# Design review: a minibinder for succinate dehydrogenase assembly factor 2

The target is succinate dehydrogenase assembly factor 2 from Geminicoccus.

Target sequence: MTETTEDRKKRLFYQSHHRGQVENDILLGRFARRHLDSFDDQALDALERLLGEADVDIWAWVTDMQPLPARHDNEVFALLRAEANRKA

Starting binder: MSEIDKLIEEILEKVKKGELSDEELFEAGKELDRKLVEYELKGDEENANKVMFALMKIKMSSPKAFEIGYKASKEVIKEAKEKGVEPFPYVYSN

All structures and binding effects described here are computed predictions, not measurements.

## The charged patch around target Arg30

Our model estimates that p.Glu40Arg greatly diminishes binding relative to the starting binder, our first reference. Binder Glu40, on helix 2, rests against target Ile26 and Arg30. With arginine there, no reliable bound arrangement emerges, plausibly because one positive charge now faces another.

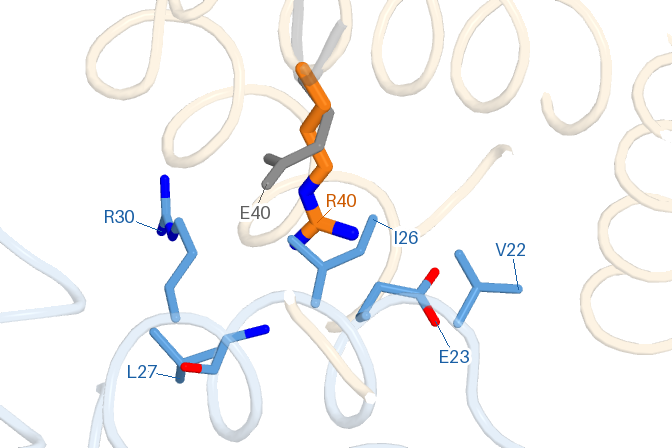
The p.Glu40Arg candidate laid onto the earlier pose near target Ile26 and Arg30, with the old side chain gray, the new one orange and target residues blue. Here and below, any dashes link polar atoms that lie close in one sampled model; some don't hold up in repeat predictions, and the text doesn't count them.

Introduced into this binder, p.Glu45Ala is predicted to be neutral for binding. Binder Glu45, on helix 3, lies against target Arg30 and forms salt bridges with Arg34 and Arg86, while alanine only grazes Arg30. Relief from the like charge of target Glu83 may offset the lost bridges. The reference stands.

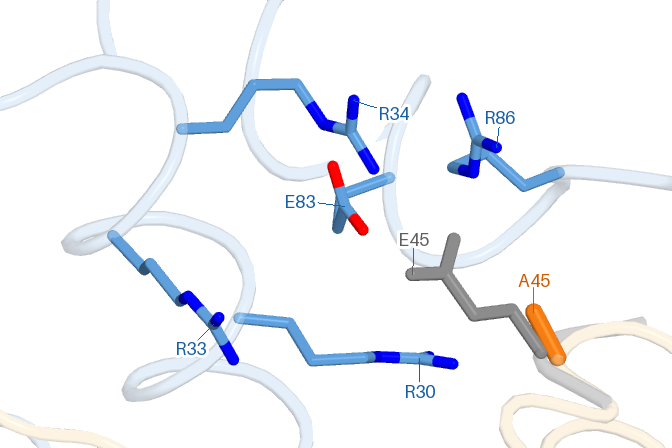
p.Glu45Ala among target Arg30, Arg34, Glu83 and Arg86.

The binder with p.Glu45Arg/p.Glu46Ala/p.Asn94Asp is expected to match the reference and is not kept. Binder Arg45 pairs with target Glu83 and hydrogen-bonds to the Ala88 backbone, but sits near the target's arginines. Binder Ala46 gives up most of the contact with target Lys87, and Asp94 has no lasting partner. A patch of mixed charge may accommodate either sign at position 45.

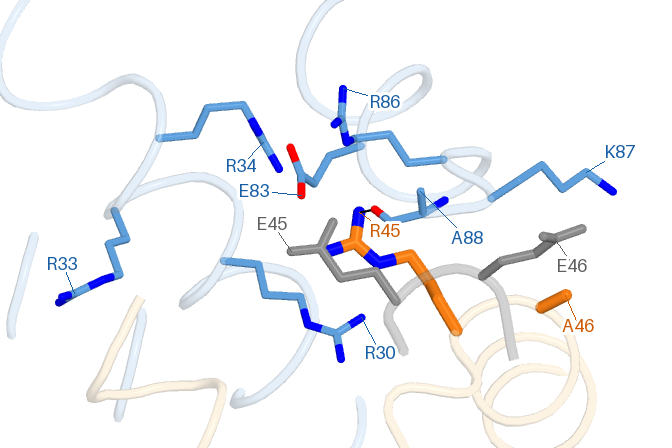
p.Glu45Arg/p.Glu46Ala with target Arg30, Arg34, Glu83, Arg86, Lys87 and Ala88.

## The face around target Trp59 and Glu23, and its flanks

It would seem that p.Phe53Ile leaves predicted affinity much higher, and this candidate becomes the reference. On binder helix 3, phenylalanine touches target Trp59, Thr63 and Ala84; isoleucine keeps only Trp59 and Thr63. Binder Met60 gains target Val56, while binder Tyr92 loses its hold on target Lys10, Leu36 and Asp37. The smaller hydrophobic side chain may let the helix seat more comfortably.

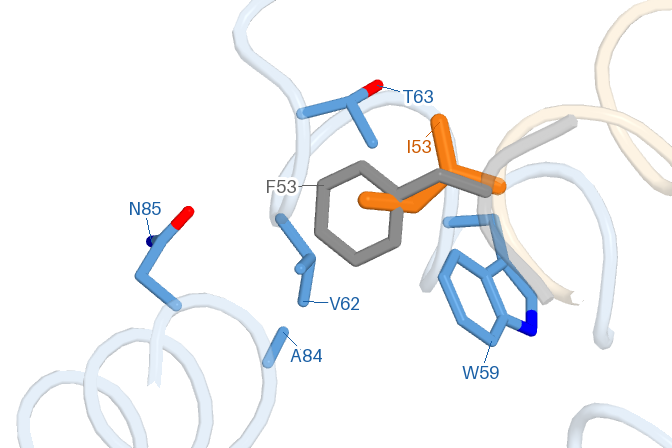
p.Phe53Ile beside target Trp59, Thr63 and Ala84.

The model estimates that p.Tyr90Leu diminishes binding, so Tyr90 stays. On binder helix 5, the tyrosine now lies against target His17. Leucine keeps that contact and adds Phe13, and binder Tyr92 regains target Leu36 and Asp37. These gains do not explain the decline.

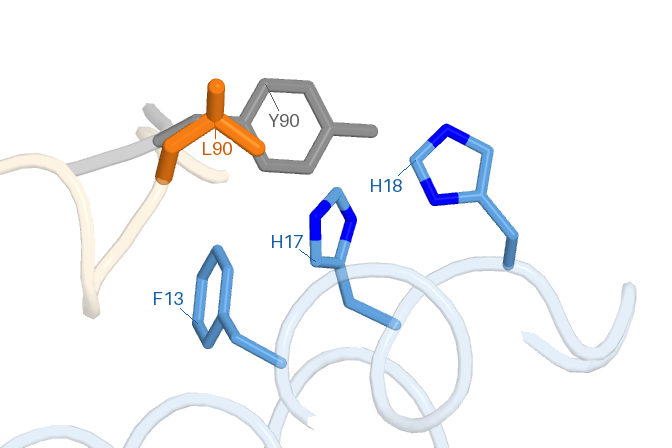
p.Tyr90Leu next to target Phe13 and His17.

Introduced together, p.Asp33Leu/p.Met52Leu/p.Lys74Arg are a predicted improvement, and all are carried forward. Binder Leu33 removes a negative charge near target Glu23 and brushes Val22. Binder Leu52 keeps target Glu23 and Ile26 but releases Trp59, which binder Lys59 and Met60 now reach. Binder position 74 has no persistent contact before or after. Reduced repulsion is a plausible benefit, though no substitution can be credited individually.

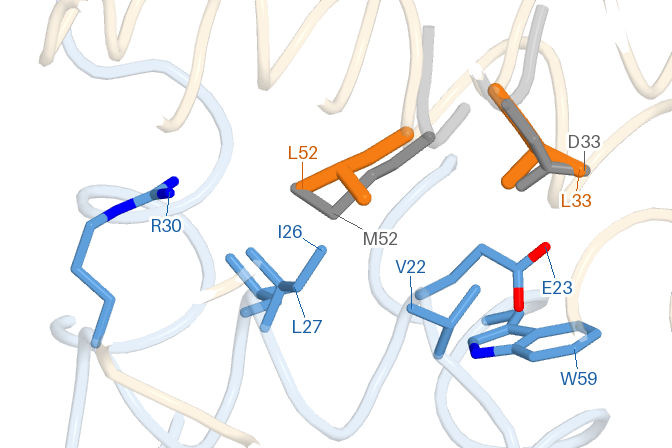
p.Asp33Leu/p.Met52Leu around target Val22, Glu23, Ile26 and Trp59.

The binder with p.Leu55Met is predicted to outbind the reference and takes its place. Both side chains lie against target Glu23 from helix 3. Elsewhere, binder Tyr70 gains target Gln21, and binder Tyr92 gains target Asp25. Flexible, uncharged methionine may fit the glutamate's carbon chain better, letting other residues settle.

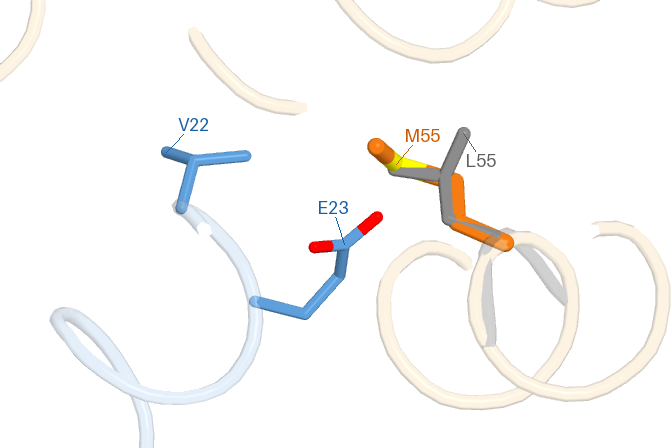
p.Leu55Met by target Val22 and Glu23.

It appears that p.Phe66Met leaves modelled affinity much lower, and it is dropped. The ring of binder Phe66, on helix 4, meets target Gln21, Val56 and Trp59, whereas methionine only skims Gln21 and Val56. Binder Lys59 also loses target Trp59, and binder Tyr70 loses target Gln21. A broad, rigid ring seems to support this whole cluster.

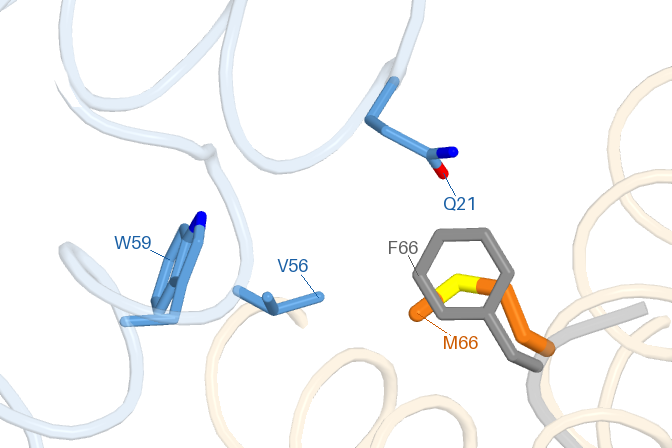
p.Phe66Met facing target Gln21, Val56 and Trp59.

## Along the target helix from Glu23 to Arg30

Our model estimates that p.Glu40Phe/p.Asn49Trp/p.Leu52Ile sharply diminishes binding, so the set is discarded. Binder Phe40 keeps target Ile26 but forfeits the salt bridge that Glu40 now makes with Arg30. Binder Trp49 packs against target Leu27, Arg30 and Ala84, but lacks asparagine's hydrogen bonds to Arg30 and the Glu83 backbone. Binder Ile52 keeps leucine's partners. The lost polar contacts are likely contributors, although their effects cannot be separated.

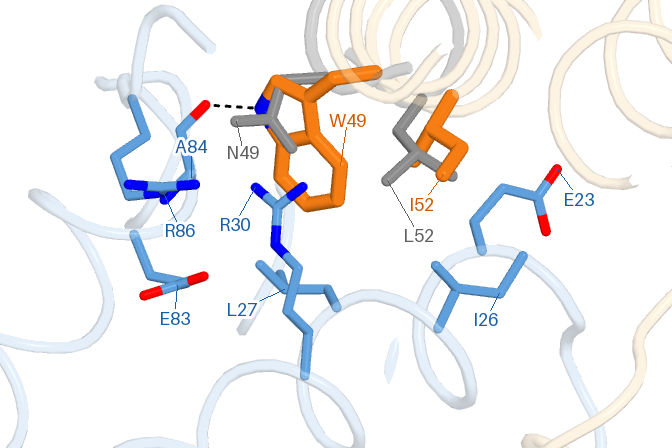
p.Asn49Trp/p.Leu52Ile with target Glu23, Ile26, Leu27, Arg30, Glu83 and Ala84.

Introduced into the reference, p.Glu40Met/p.Leu55Met's successor combination, p.Glu40Met/p.Met55Arg/p.Tyr92Leu, is a large predicted setback and is not adopted. Binder Met40 cannot bridge to target Arg30, and binder Leu92 loses tyrosine's hydrogen bond to target Asp25. Binder Arg55 gains a salt bridge with target Glu23, but binder Lys59, Met60 and Phe66 all leave target Trp59. The new charge pair apparently cannot offset the combined losses.

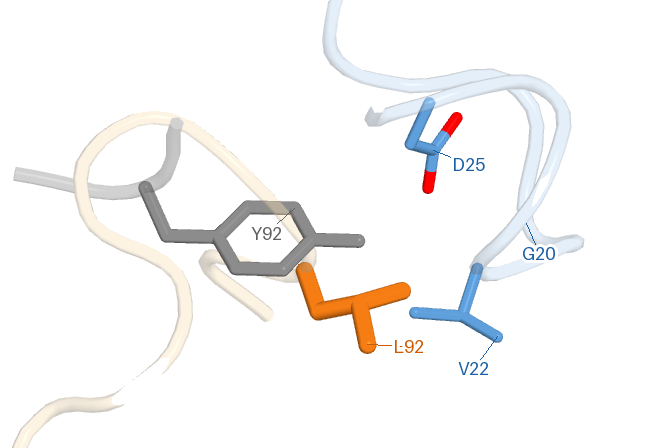
p.Tyr92Leu near target Gly20, Val22 and Asp25, with the old binder laid onto the new pose.

The binder with p.Lys59Asn is expected to underperform the reference by a wide margin, so Lys59 stays. From helix 3, the lysine hydrogen-bonds to target Gln21, forms a salt bridge with Glu23 and lies along Trp59. Asparagine still touches Trp59 and hydrogen-bonds to Glu23, but loses the charge pairing and Gln21. Both length and positive charge probably matter here.

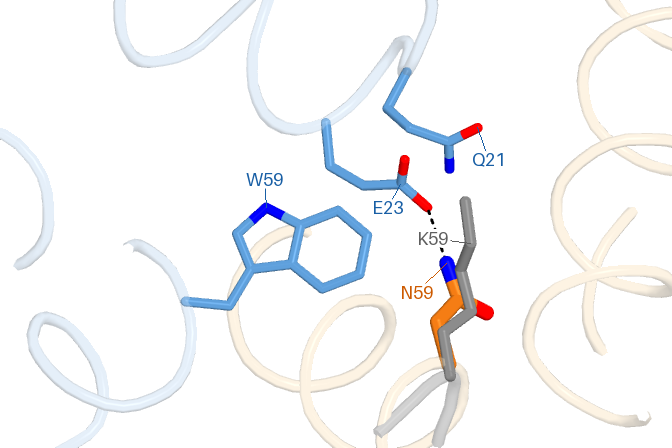
p.Lys59Asn among target Gln21, Glu23 and Trp59.

It would seem that p.Leu36Met leaves predicted affinity far lower, and the reference is unchanged. Either side chain on binder helix 2 contacts target Ile26, while the backbone hydrogen bond between binder Tyr90 and target Arg33 disappears. The contacts hardly account for so large a drop; leucine's particular shape may suit Ile26.

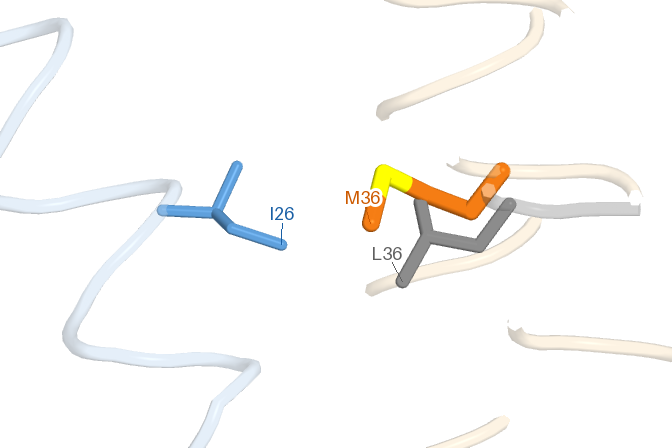
p.Leu36Met against target Ile26.

The model estimates that p.Asn49Glu severely diminishes binding, and it is set aside. Binder Asn49, on helix 3, hydrogen-bonds to target Arg30 and the backbone of Glu83 and Ala84. With glutamate, no dependable complex is found. A carboxylate cannot donate hydrogen bonds to backbone carbonyls as an amide can, and it may also be repelled by target Glu83.

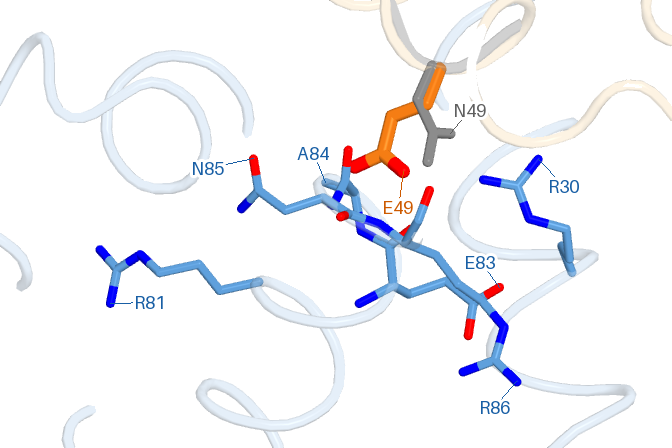
The p.Asn49Glu candidate laid onto the earlier pose near target Arg30, Glu83 and Ala84.

## The central helix of the binder and its neighbors

Introduced together, p.Met56Ile/p.Met60Phe/p.Phe88Val are a major setback for predicted binding, and none is kept. Binder Ile56 retains target Glu23 and Trp59, and binder Phe60 adds target Val56 to methionine's Trp59, Ala60 and Met65. In a binder loop, Val88 no longer covers target Val22 and Ile26 as phenylalanine does. That lost hydrophobic cover is a possible cause, but it is not tested alone.

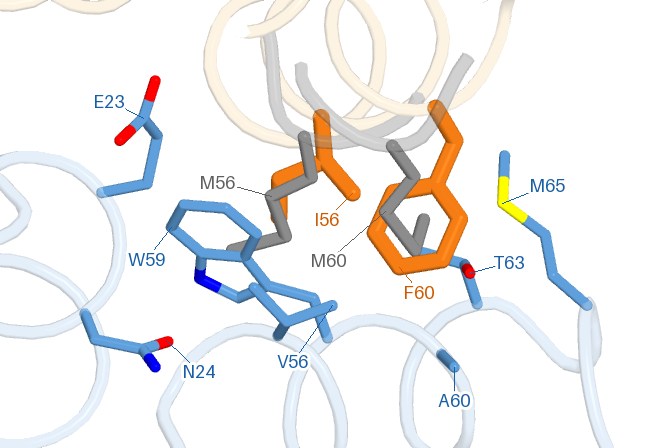
p.Met56Ile/p.Met60Phe with target Glu23, Val56, Trp59, Ala60 and Met65.

The binder with p.Glu46Gly is predicted to match the reference, which stays in place. Binder Glu46 rests on target Lys87, while glycine makes only glancing contact with Arg86, Lys87 and Ala88. Binder Asn49 gains a hydrogen bond to the backbone of target Arg86. The side chain at position 46 seems to contribute little.

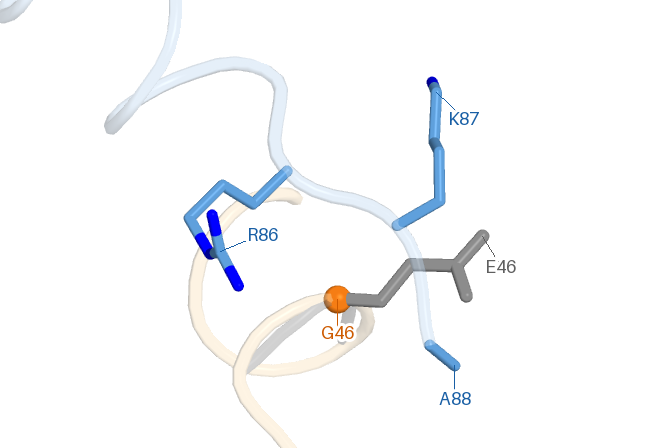
p.Glu46Gly beside target Arg86, Lys87 and Ala88.

It appears that p.Leu52Tyr leaves computed affinity much lower, so Leu52 remains. Binder Leu52 sits against target Glu23 and Ile26. Tyrosine leaves Ile26, reaches Leu27 and Trp59, and hydrogen-bonds to Asn24. The binder shifts, with Ile53 losing target Thr63, and Met55 and Lys59 no longer packing against target Glu23. The ring is probably too bulky for the original fit.

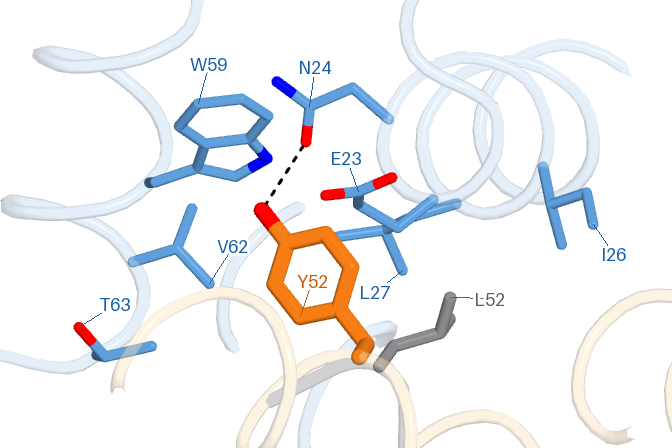
p.Leu52Tyr among target Glu23, Asn24, Ile26, Leu27 and Trp59.

Our model estimates that p.Leu33Met does not appreciably change binding, and it is not carried forward. Binder Met33 makes fuller contact with target Val22 than leucine does, but binder Tyr90 and Tyr92 lose their hydrogen bonds to target Arg33 and Asp25. Gains and losses may cancel.

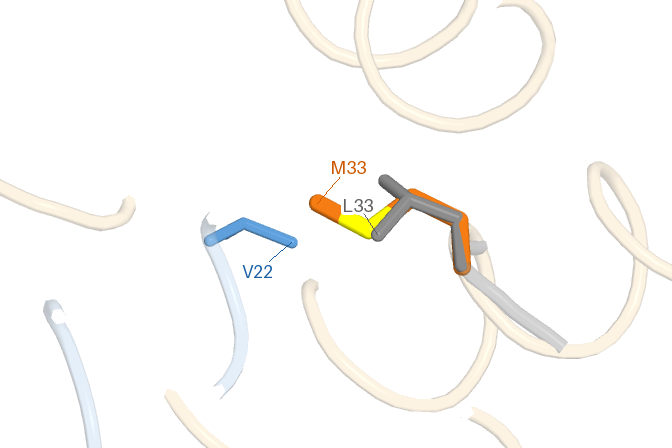
p.Leu33Met next to target Val22.

Introduced into this binder, p.Leu36Val/p.Glu45Asp/p.Asn49Ser is expected to be a large setback, and the reference holds. Binder Val36 scarcely reaches target Ile26. Binder Ser49 keeps the hydrogen bond to target Arg30 but loses those to the Glu83 and Ala84 backbone. Binder Asp45 adds a salt bridge with target Arg30. Given the earlier tolerance at position 45, the shortened side chains at 36 and 49 are the likelier causes.

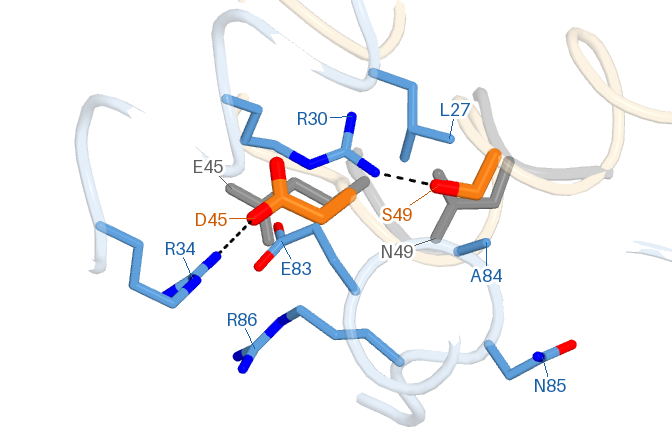
p.Glu45Asp/p.Asn49Ser with target Arg30, Arg34, Glu83, Ala84 and Arg86.

The binder with p.Met55Lys is predicted to fall far short of the reference and is dropped. Binder Lys55 touches target Glu23, as methionine does, without forming a salt bridge. Target Trp59 trades binder Lys59, Met60 and Phe66 for Leu52 and Ile53, as in the candidate containing Arg55. A second positive charge near binder Lys59 may disturb this packing.

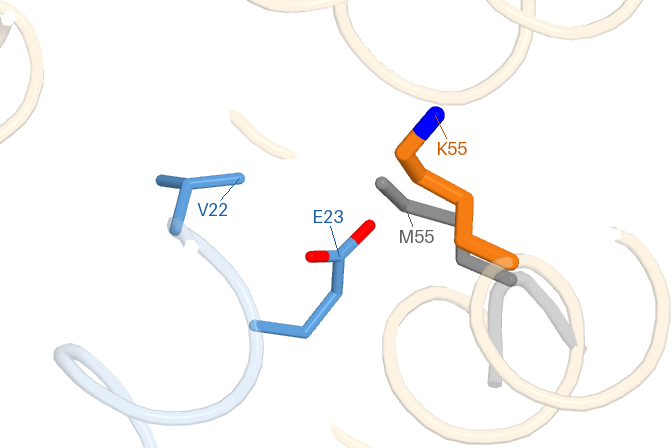
p.Met55Lys by target Val22 and Glu23.

## The complete interface

The best design carries p.Asp33Leu/p.Met52Leu/p.Phe53Ile/p.Leu55Met/p.Lys74Arg. It is predicted to bind far better than the starting binder, with a confidently modelled interface.

Final binder: MSEIDKLIEEILEKVKKGELSDEELFEAGKELLRKLVEYELKGDEENANKVLIAMMKIKMSSPKAFEIGYKASREVIKEAKEKGVEPFPYVYSN

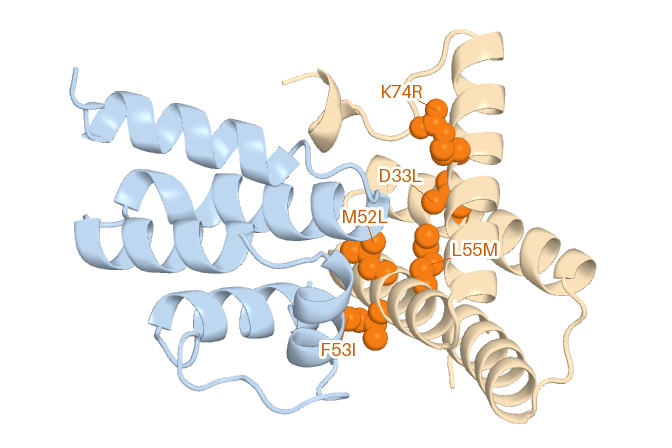
The final complex, with the target pale blue, the binder pale orange and side chains that differ from the start as orange spheres.

## What the target wants

The predictions favor a binder whose helix 3 presents moderately sized hydrophobic side chains: Leu52 against target Glu23 and Ile26, Ile53 against Thr63, and Met55 against Glu23. Around these, they favor binder Leu36 on target Ile26 and the ring of binder Phe66 over target Gln21, Val56 and Trp59. Binder Tyr90 is preferred to leucine. Binder Met56, Met60, Phe88 and Tyr92 also line the interface, but are varied only in combinations.

The favored polar anchors are a long, positive binder Lys59 for target Gln21 and Glu23, the amide of binder Asn49 for target Arg30 and the Glu83 and Ala84 backbone, and an acidic binder Glu40 facing target Arg30. Binder positions 45 and 46 look permissive, and position 33 accepts leucine or methionine.

The predictions argue against positive charge at binder positions 40 and 55, negative charge at 49, and aromatic bulk at 52 and 53. Added contacts alone are a poor guide, since several candidates gain them while losing predicted affinity.